Side-chain choices for a nanobody against a Selenomonas DUF4258 protein

This site on a DUF4258 domain-containing protein from Selenomonas poses a mixed chemical problem. A strand and its adjoining loop offer backbone groups for hydrogen bonding, but these lie among charged, aliphatic and aromatic side chains. A binder has to cover the nonpolar surfaces while leaving the polar groups either paired or in water.

Target sequence: MEIEDIRKVYADHGMKIVGHAERRMRERHIELYEIRDAILHGEIIEARYDEEPRPRYLILKAAKGCAPLHVILGVDWRTVDVITAYRPNPQKWDSTFRYRRD

Starting nanobody: EVQLVESGGGVVQPGRSLRLSCAASGFTISRAVMHWVRQAPGKGLEWIGNIYGGGYTYYNPSLKSLVTISRDDSTNTLYLQMNSLRAEDTAIYYCARTPPYVTPRGRGAFDSWGKGTLVTVSS

Folding the sequences together gives this model.
């Protein structure tokens, strides 16, 4: 799926935050509005198409002056599951937070 | 081993329809993103469209009204239906697979290709 398709599924069906994702968000001080913002305005930077029960997508949301956010979504034509969310580690990711460091 | 084998090509008259097949082995086609691509004589590669594991399809806008991509999960086979064929549809037709794991550096790459099947549209 492209990001616009993910946004359409989200618009039609909402999102489900799985139990450990909710705990991760609390531990990492990630608010629900940041997840919605990542879905609506972020970009897909990685995809795993062979995941069960559905493909997974790594979404990047970065804004000038704001901490970047990574969100992992499990998405099919009816479902947007929030699998986890985190602030990307600058030791593991380049300055844009799009590319993994070697 | 991942293998993709195209079939169903041949010589057809203009205005006719043709269905191409791509037999996949070494992976489950319903858990992959599969593509059709063609190369006309003396031209570069032209992307036709794809199908995602959930059955969702995307098409090259210039070909959208002329082609349909489908698959049969029970036979692990991808299909391309082409209608109202024209001389400019003469090409070698390939099926291809997106890598199971895609990063920004690998975007747009395919990790597996068939050898292709030739379609010649001629009167």
């Amino acid at each position: 799926m492209e990001i616009e398709d993910i946004r359409k599924v989200y618009a039609d069906h909402g999102m489900k935050i799985v139990g450990h994702a909710e705990r991760r968000m609390r531990e990492r001080h990630i608010e629900l509005y940041e997840i919605r913002d990542a879905i609506l305005h972020g970009e897909i930077i990685e995809a795993r198409y062979d995941e069960e029960p559905r493909p997974r997508y790594l979404i990047l949301k970065a804004a000038k002056g704001c901490a970047p956010l990574h969100v992992i979504l499990g998405v099919d034509w009816r479902t947007v599951d929030v699998i986890t969310a985190y602030r990307p580690n600058p030791q593991k990711w380049d300055s844009t937070f799009r590319y993994r460091r070697d | 081993e991942v293998q993709l084998v195209e079939s169903g090509g041949g010589v057809v008259q203009p205005g006719r329809s043709l269905r191409l097949s791509c037999a996949a082995s070494g992976f489950t086609i319903s858990r992959a993103v599969m593509h059709w691509v063609r190369q006309a004589p003396g031209k570069g590669l032209e992307w036709i469209g794809n199908i995602y594991g959930g059955g969702y399809t995307y098409y090259n806008p210039s070909l959208k009204s002329l082609v349909t991509i489908s698959r049969d999960d029970s036979t692990n086979t991808l299909y391309l239906q082409m209608n109202s064929l024209r001389a400019e549809d003469t090409a070698i037709y390939y099926c291809a697979r997106t890598p199971p794991y895609v990063t920004p550096r690998g975007r747009g790459a395919f990790d597996s290709w068939g050898k292709g099947t030739l379609v010649t549209v001629s009167s």

Every structure and effect described here comes from computational prediction, not measurement. Numbering is sequential along each chain and follows no antibody scheme.

At the start, the binder's CDR3 runs along target residues Ile44 to Asp50, CDR2 meets the target's N-terminal region, and Arg31 in CDR1 forms a salt bridge with target Glu52. Each candidate is made from, and compared with, the working design, meaning the best one so far.

1. Bearing the Val33 to Ile substitution in CDR1, the binder is predicted to bind the target less strongly. Valine rests against target Tyr49, whereas the isoleucine candidate cannot be placed reliably on the target. There may be too little room beside the ring for an extra carbon, and Val33 stays.

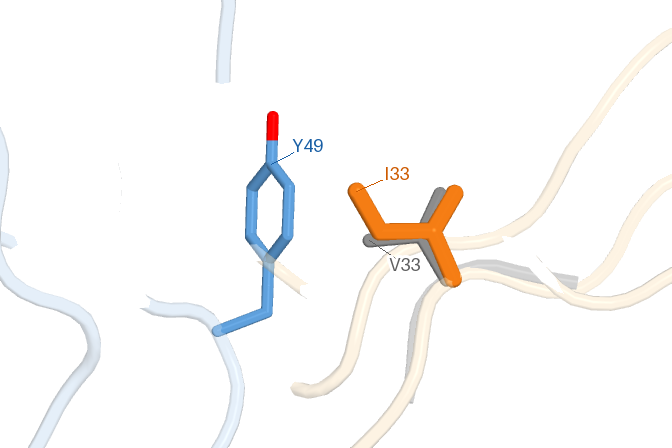
Binder Val33 to Ile beside target Tyr49, with the old side chain in gray, the new one in orange and the target in blue. Throughout, dashed lines are the polar contacts of just the one model drawn; the description keeps to bonds found in a majority of the models.

2. Under Pro100 to Leu and Tyr101 to Pro, both in CDR3, predicted binding is worse. Pro100 makes a backbone hydrogen bond with target Tyr49, while Tyr101 hydrogen-bonds to target Glu46 and Arg100 and lies against Arg48. The candidate has no dependable binding geometry. Proline cannot supply tyrosine's ring or hydroxyl, but either substitution could be responsible, and neither is kept.

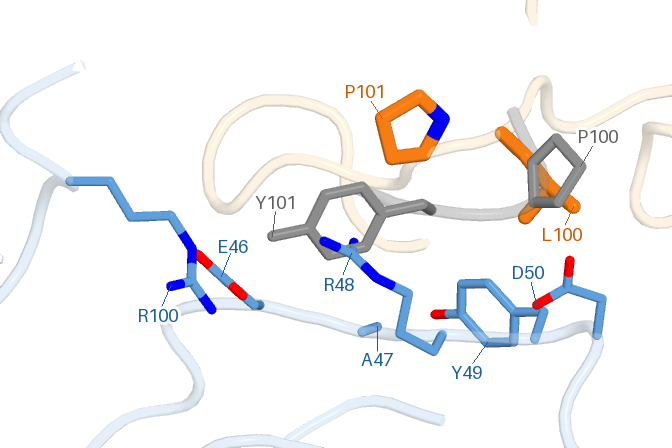
Binder Pro100 to Leu and Tyr101 to Pro, with target Glu46 through Asp50 and Arg100.

3. Pro104 to Ile in CDR3 is computed to be favorable. Isoleucine keeps proline's contacts with target Ile45 and Tyr99, reaches Arg98 and adds a backbone hydrogen bond with Ile45. Unlike proline, it has a backbone NH, which probably lets the loop pair further along the target strand. Ile104 enters the working design.

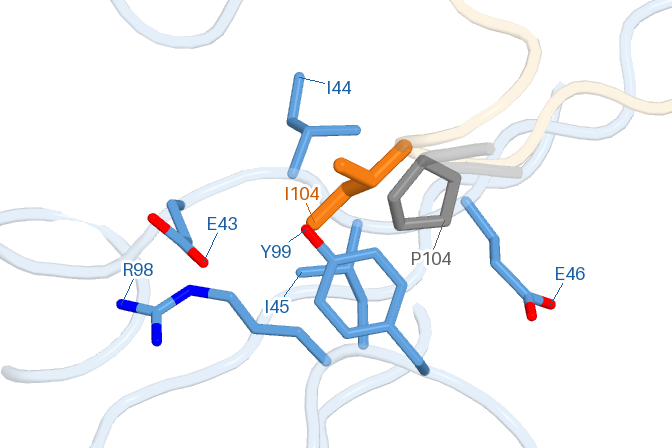
Binder Pro104 to Ile near target Ile45, Arg98 and Tyr99.

4. With Tyr56 to Leu in CDR2, the binder is expected to bind far less strongly. Tyrosine lies against target Trp77, and the leucine candidate yields no trustworthy complex. A shorter, branched side chain may be a poor replacement for a broad ring against tryptophan. Tyr56 stays.

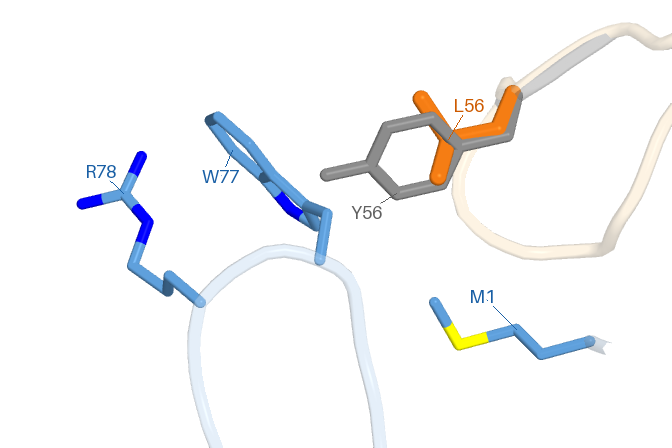
Binder Tyr56 to Leu near target Met1, Trp77 and Arg78.

5. Under Arg105 to Glu in CDR3, modelled binding is much worse. Arginine leans on target Tyr99, while glutamate's contacts are uncertain. A long cationic side chain generally suits an aromatic surface better than a carboxylate does, and the site's acidic residues may also repel the new charge. Arg105 is retained.

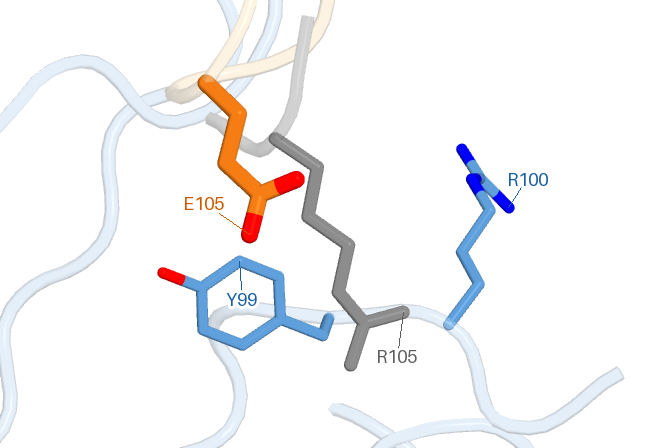
Binder Arg105 to Glu beside target Tyr99 and Arg100.

6. Pro100 to Asp is predicted to be strongly unfavorable. Besides its backbone bond to target Tyr49, proline touches Asp50. No reliable arrangement emerges with aspartate, which plausibly loosens CDR3 while bringing two negative charges together. The working design is unchanged.

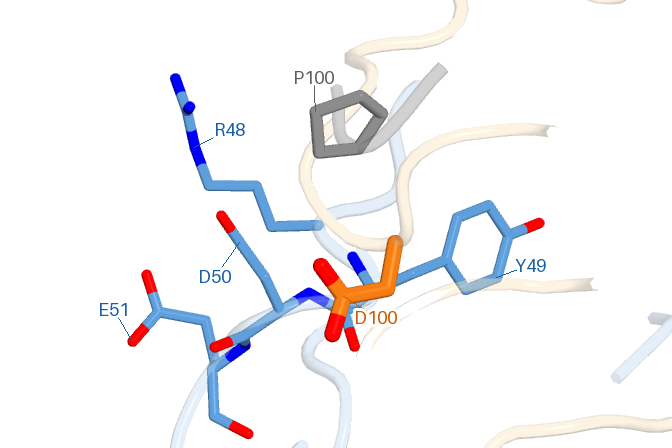
Binder Pro100 to Asp alongside target Arg48 through Glu51.

7. Carrying Pro100 to Tyr, the binder is predicted to bind much less strongly. The contacts with target Tyr49 and Asp50 can no longer be assigned with confidence. Since a neutral aromatic residue also fares badly here, charge alone is an unlikely explanation, and proline's compact, constrained shape probably matters. Pro100 stays.

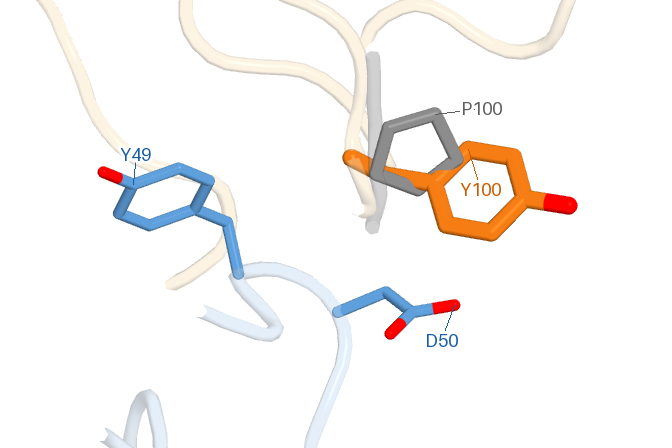
Binder Pro100 to Tyr beside target Tyr49 and Asp50.

8. Under Ile104 to Thr, computed binding is far worse. Isoleucine sits against target Ile45, Arg98 and Tyr99, but the threonine candidate has no well-defined placement. Threonine could in principle make the same backbone bond to Ile45, so the result suggests that nonpolar bulk matters here too. Ile104 is kept.

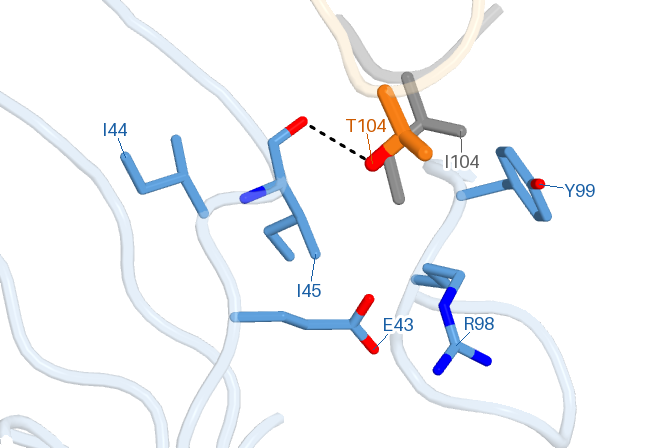
Binder Ile104 to Thr near target Ile45, Arg98 and Tyr99.

9. Val102 to Lys together with Thr103 to Asn, in CDR3, is strongly unfavorable in the prediction. Val102 pairs its backbone with target Ala47 and touches Tyr49, while Thr103 rests on Glu46. The new contacts are unresolved. Losing two beta-branched residues, which favor an extended backbone, may disturb strand pairing, though their effects cannot be separated here. Both substitutions are dropped.

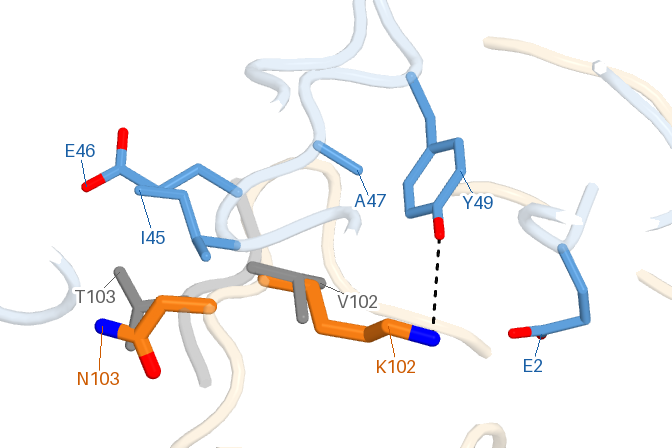
Binder Val102 to Lys and Thr103 to Asn near target Glu46, Ala47 and Tyr49.

10. Bearing Val102 to Arg alone, the binder is expected to bind far less strongly. Valine's fit against target Ala47 and Tyr49 gives way to an uncertain complex. Although the target has acidic residues nearby, this spot seems to need a compact nonpolar group more than a long positive one. Val102 stays.

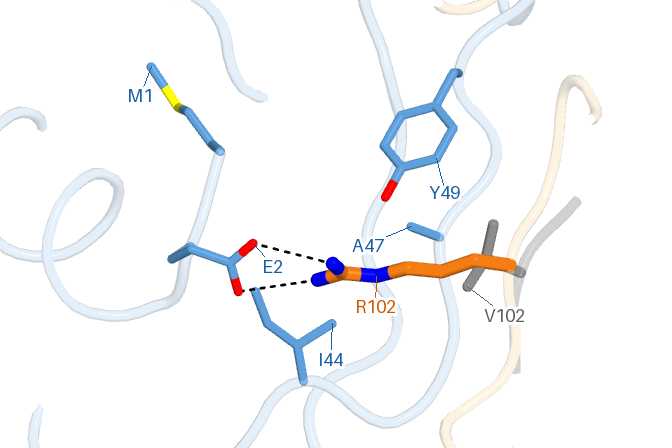
Binder Val102 to Arg near target Glu2, Ala47 and Tyr49.

11. Under Val33 to Ile, now in a design containing Ile104, predicted binding is much worse. Valine still contacts target Tyr49 in the working design, and isoleucine again gives no credible placement. A loss in both backgrounds supports the idea of limited space beside that ring. The substitution is discarded.

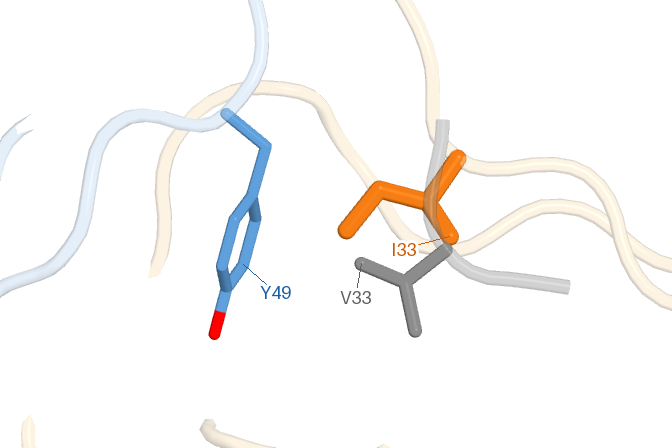
Binder Val33 to Ile next to target Tyr49.

12. Thr98 to Ser, near the start of CDR3, is computed to be unfavorable. Threonine also touches target Tyr49, and the serine candidate's geometry is uncertain. Serine keeps the hydroxyl but lacks the methyl group, which may help fill the space by the ring or steady the loop. Thr98 remains.

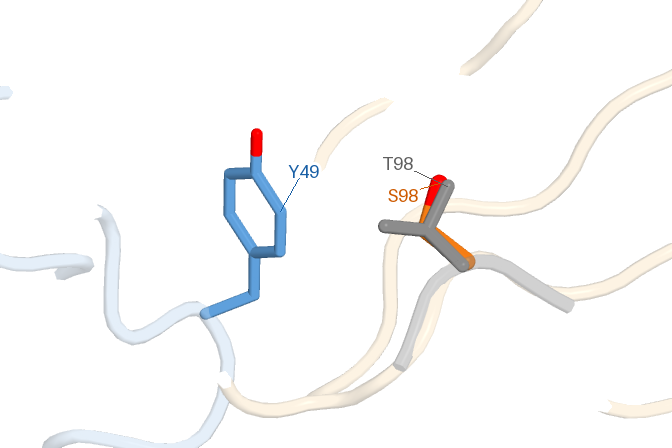
Binder Thr98 to Ser next to target Tyr49.

13. With Pro99 to Phe and Pro100 to Phe in CDR3, the binder is predicted to bind much less strongly. Pro99 only grazes target Tyr49, while Pro100 bonds to its backbone, and neither phenylalanine can be located reliably. Two large rings could crowd or reshape the loop. Other replacements of Pro100 are damaging alone, so this says little about Pro99. Both prolines stay.

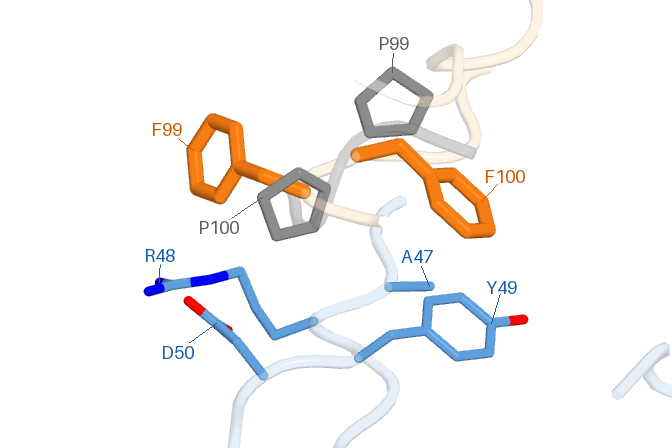
Binder Pro99 to Phe and Pro100 to Phe alongside target Ala47 through Asp50.

14. Under Tyr58 to His in CDR2, modelled binding is better. Tyrosine both touches and hydrogen-bonds to target Asp5. Histidine keeps a hydrogen bond there but lies against Glu2, and binder Tyr56 gains contact with target Met1. The smaller polar ring may let CDR2 settle more closely against this acidic patch. His58 is carried forward.

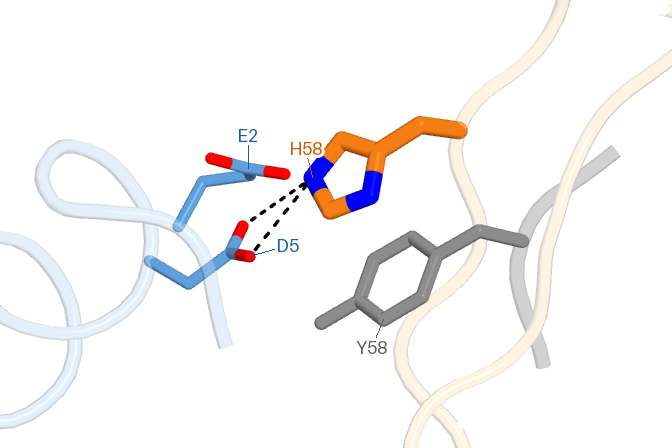
Binder Tyr58 to His near target Glu2 and Asp5.

15. Gly106 to Asn in CDR3 is predicted to be favorable. Neither residue makes a persistent contact with the target, so the contacts do not explain the gain. Reduced loop flexibility is one possibility. Asn106 joins the working design.

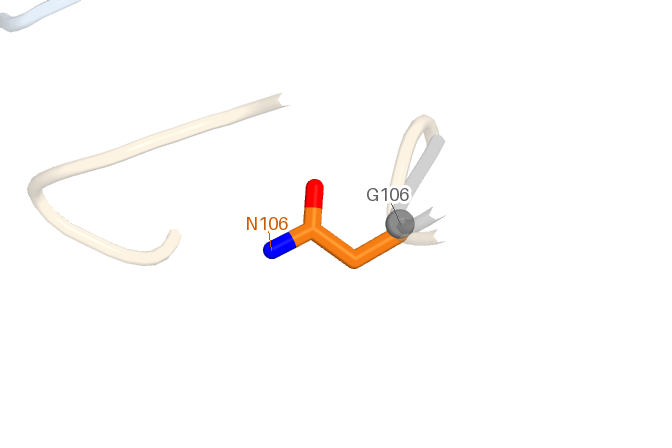
Binder Gly106 to Asn, with no target residue close enough to be drawn.

16. Bearing Ile29 to Phe and Val33 to Pro in CDR1, the binder is expected to bind more strongly. Position 29 has no consistent target contact before or after, and proline preserves valine's contact with target Tyr49. Between them, binder Arg31 gives up packing against target Glu52 but gains hydrogen bonds to the backbone of Glu51 and Pro53. This suggests a reshaped CDR1, though neither substitution can be credited alone. Both are kept.

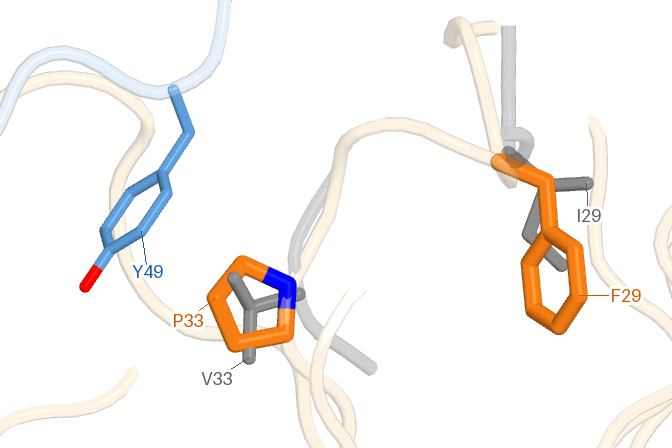
Binder Ile29 to Phe and Val33 to Pro, with target Tyr49.

17. Under Pro33 to Leu, computed binding is worse. Leucine still touches target Tyr49, but binder Arg31 loses its bond to the target's Glu51 backbone. Binder Tyr52 and Tyr56 also stop packing against target Glu2 and Met1, respectively. The larger side chain may displace the neighboring loops, consistent with the isoleucine results. Pro33 stays.

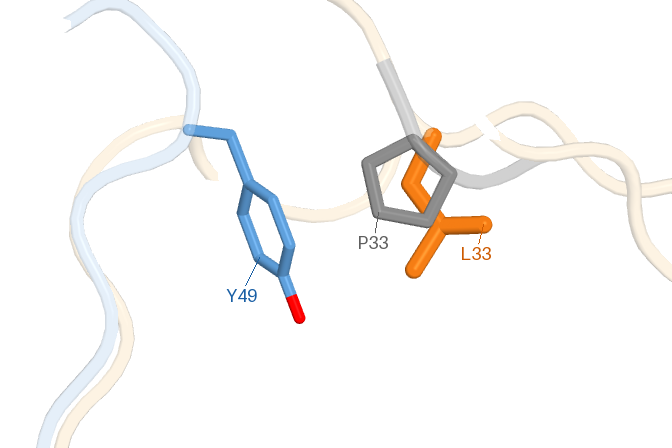
Binder Pro33 to Leu next to target Tyr49.

The best design overall is candidate 16, which combines Ile29 to Phe, Val33 to Pro, Tyr58 to His, Pro104 to Ile and Gly106 to Asn. Its predicted binding is far better than that of the starting nanobody, and its interface is modelled with confidence.

Final sequence: EVQLVESGGGVVQPGRSLRLSCAASGFTFSRAPMHWVRQAPGKGLEWIGNIYGGGYTHYNPSLKSLVTISRDDSTNTLYLQMNSLRAEDTAIYYCARTPPYVTIRNRGAFDSWGKGTLVTVSS

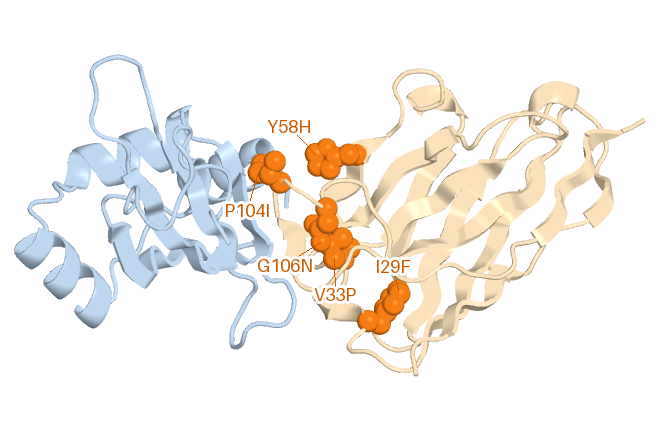
The whole final complex, with the target in pale blue, the binder in pale orange and the side chains that differ from the start as orange spheres.

For this target, the predictions favor a CDR3 that pairs backbone to backbone with target Tyr49, Ala47 and Ile45, through binder positions 100, 102 and 104. These positions suit, respectively, a rigid proline, a compact valine and a nonpolar residue with a backbone NH, such as isoleucine. Alongside them, binder Tyr101 engages target Glu46 and Arg48, and binder Arg105 covers target Tyr99. Around the target's Tyr49 ring, small, closely fitting side chains are preferred: Thr98 and Pro33, the latter tested with Phe29. Elsewhere, the predictions favor an aromatic Tyr56 against target Trp77, His58 by target Glu2 and Asp5, and Asn106 over glycine, with Arg31 reaching the target's acidic loop.

The changes they disfavor are extra bulk at binder position 33, trimming Thr98, replacing Pro100, losing the ring at 56, a long charged residue at 102, a small polar one at 104 and charge reversal at 105.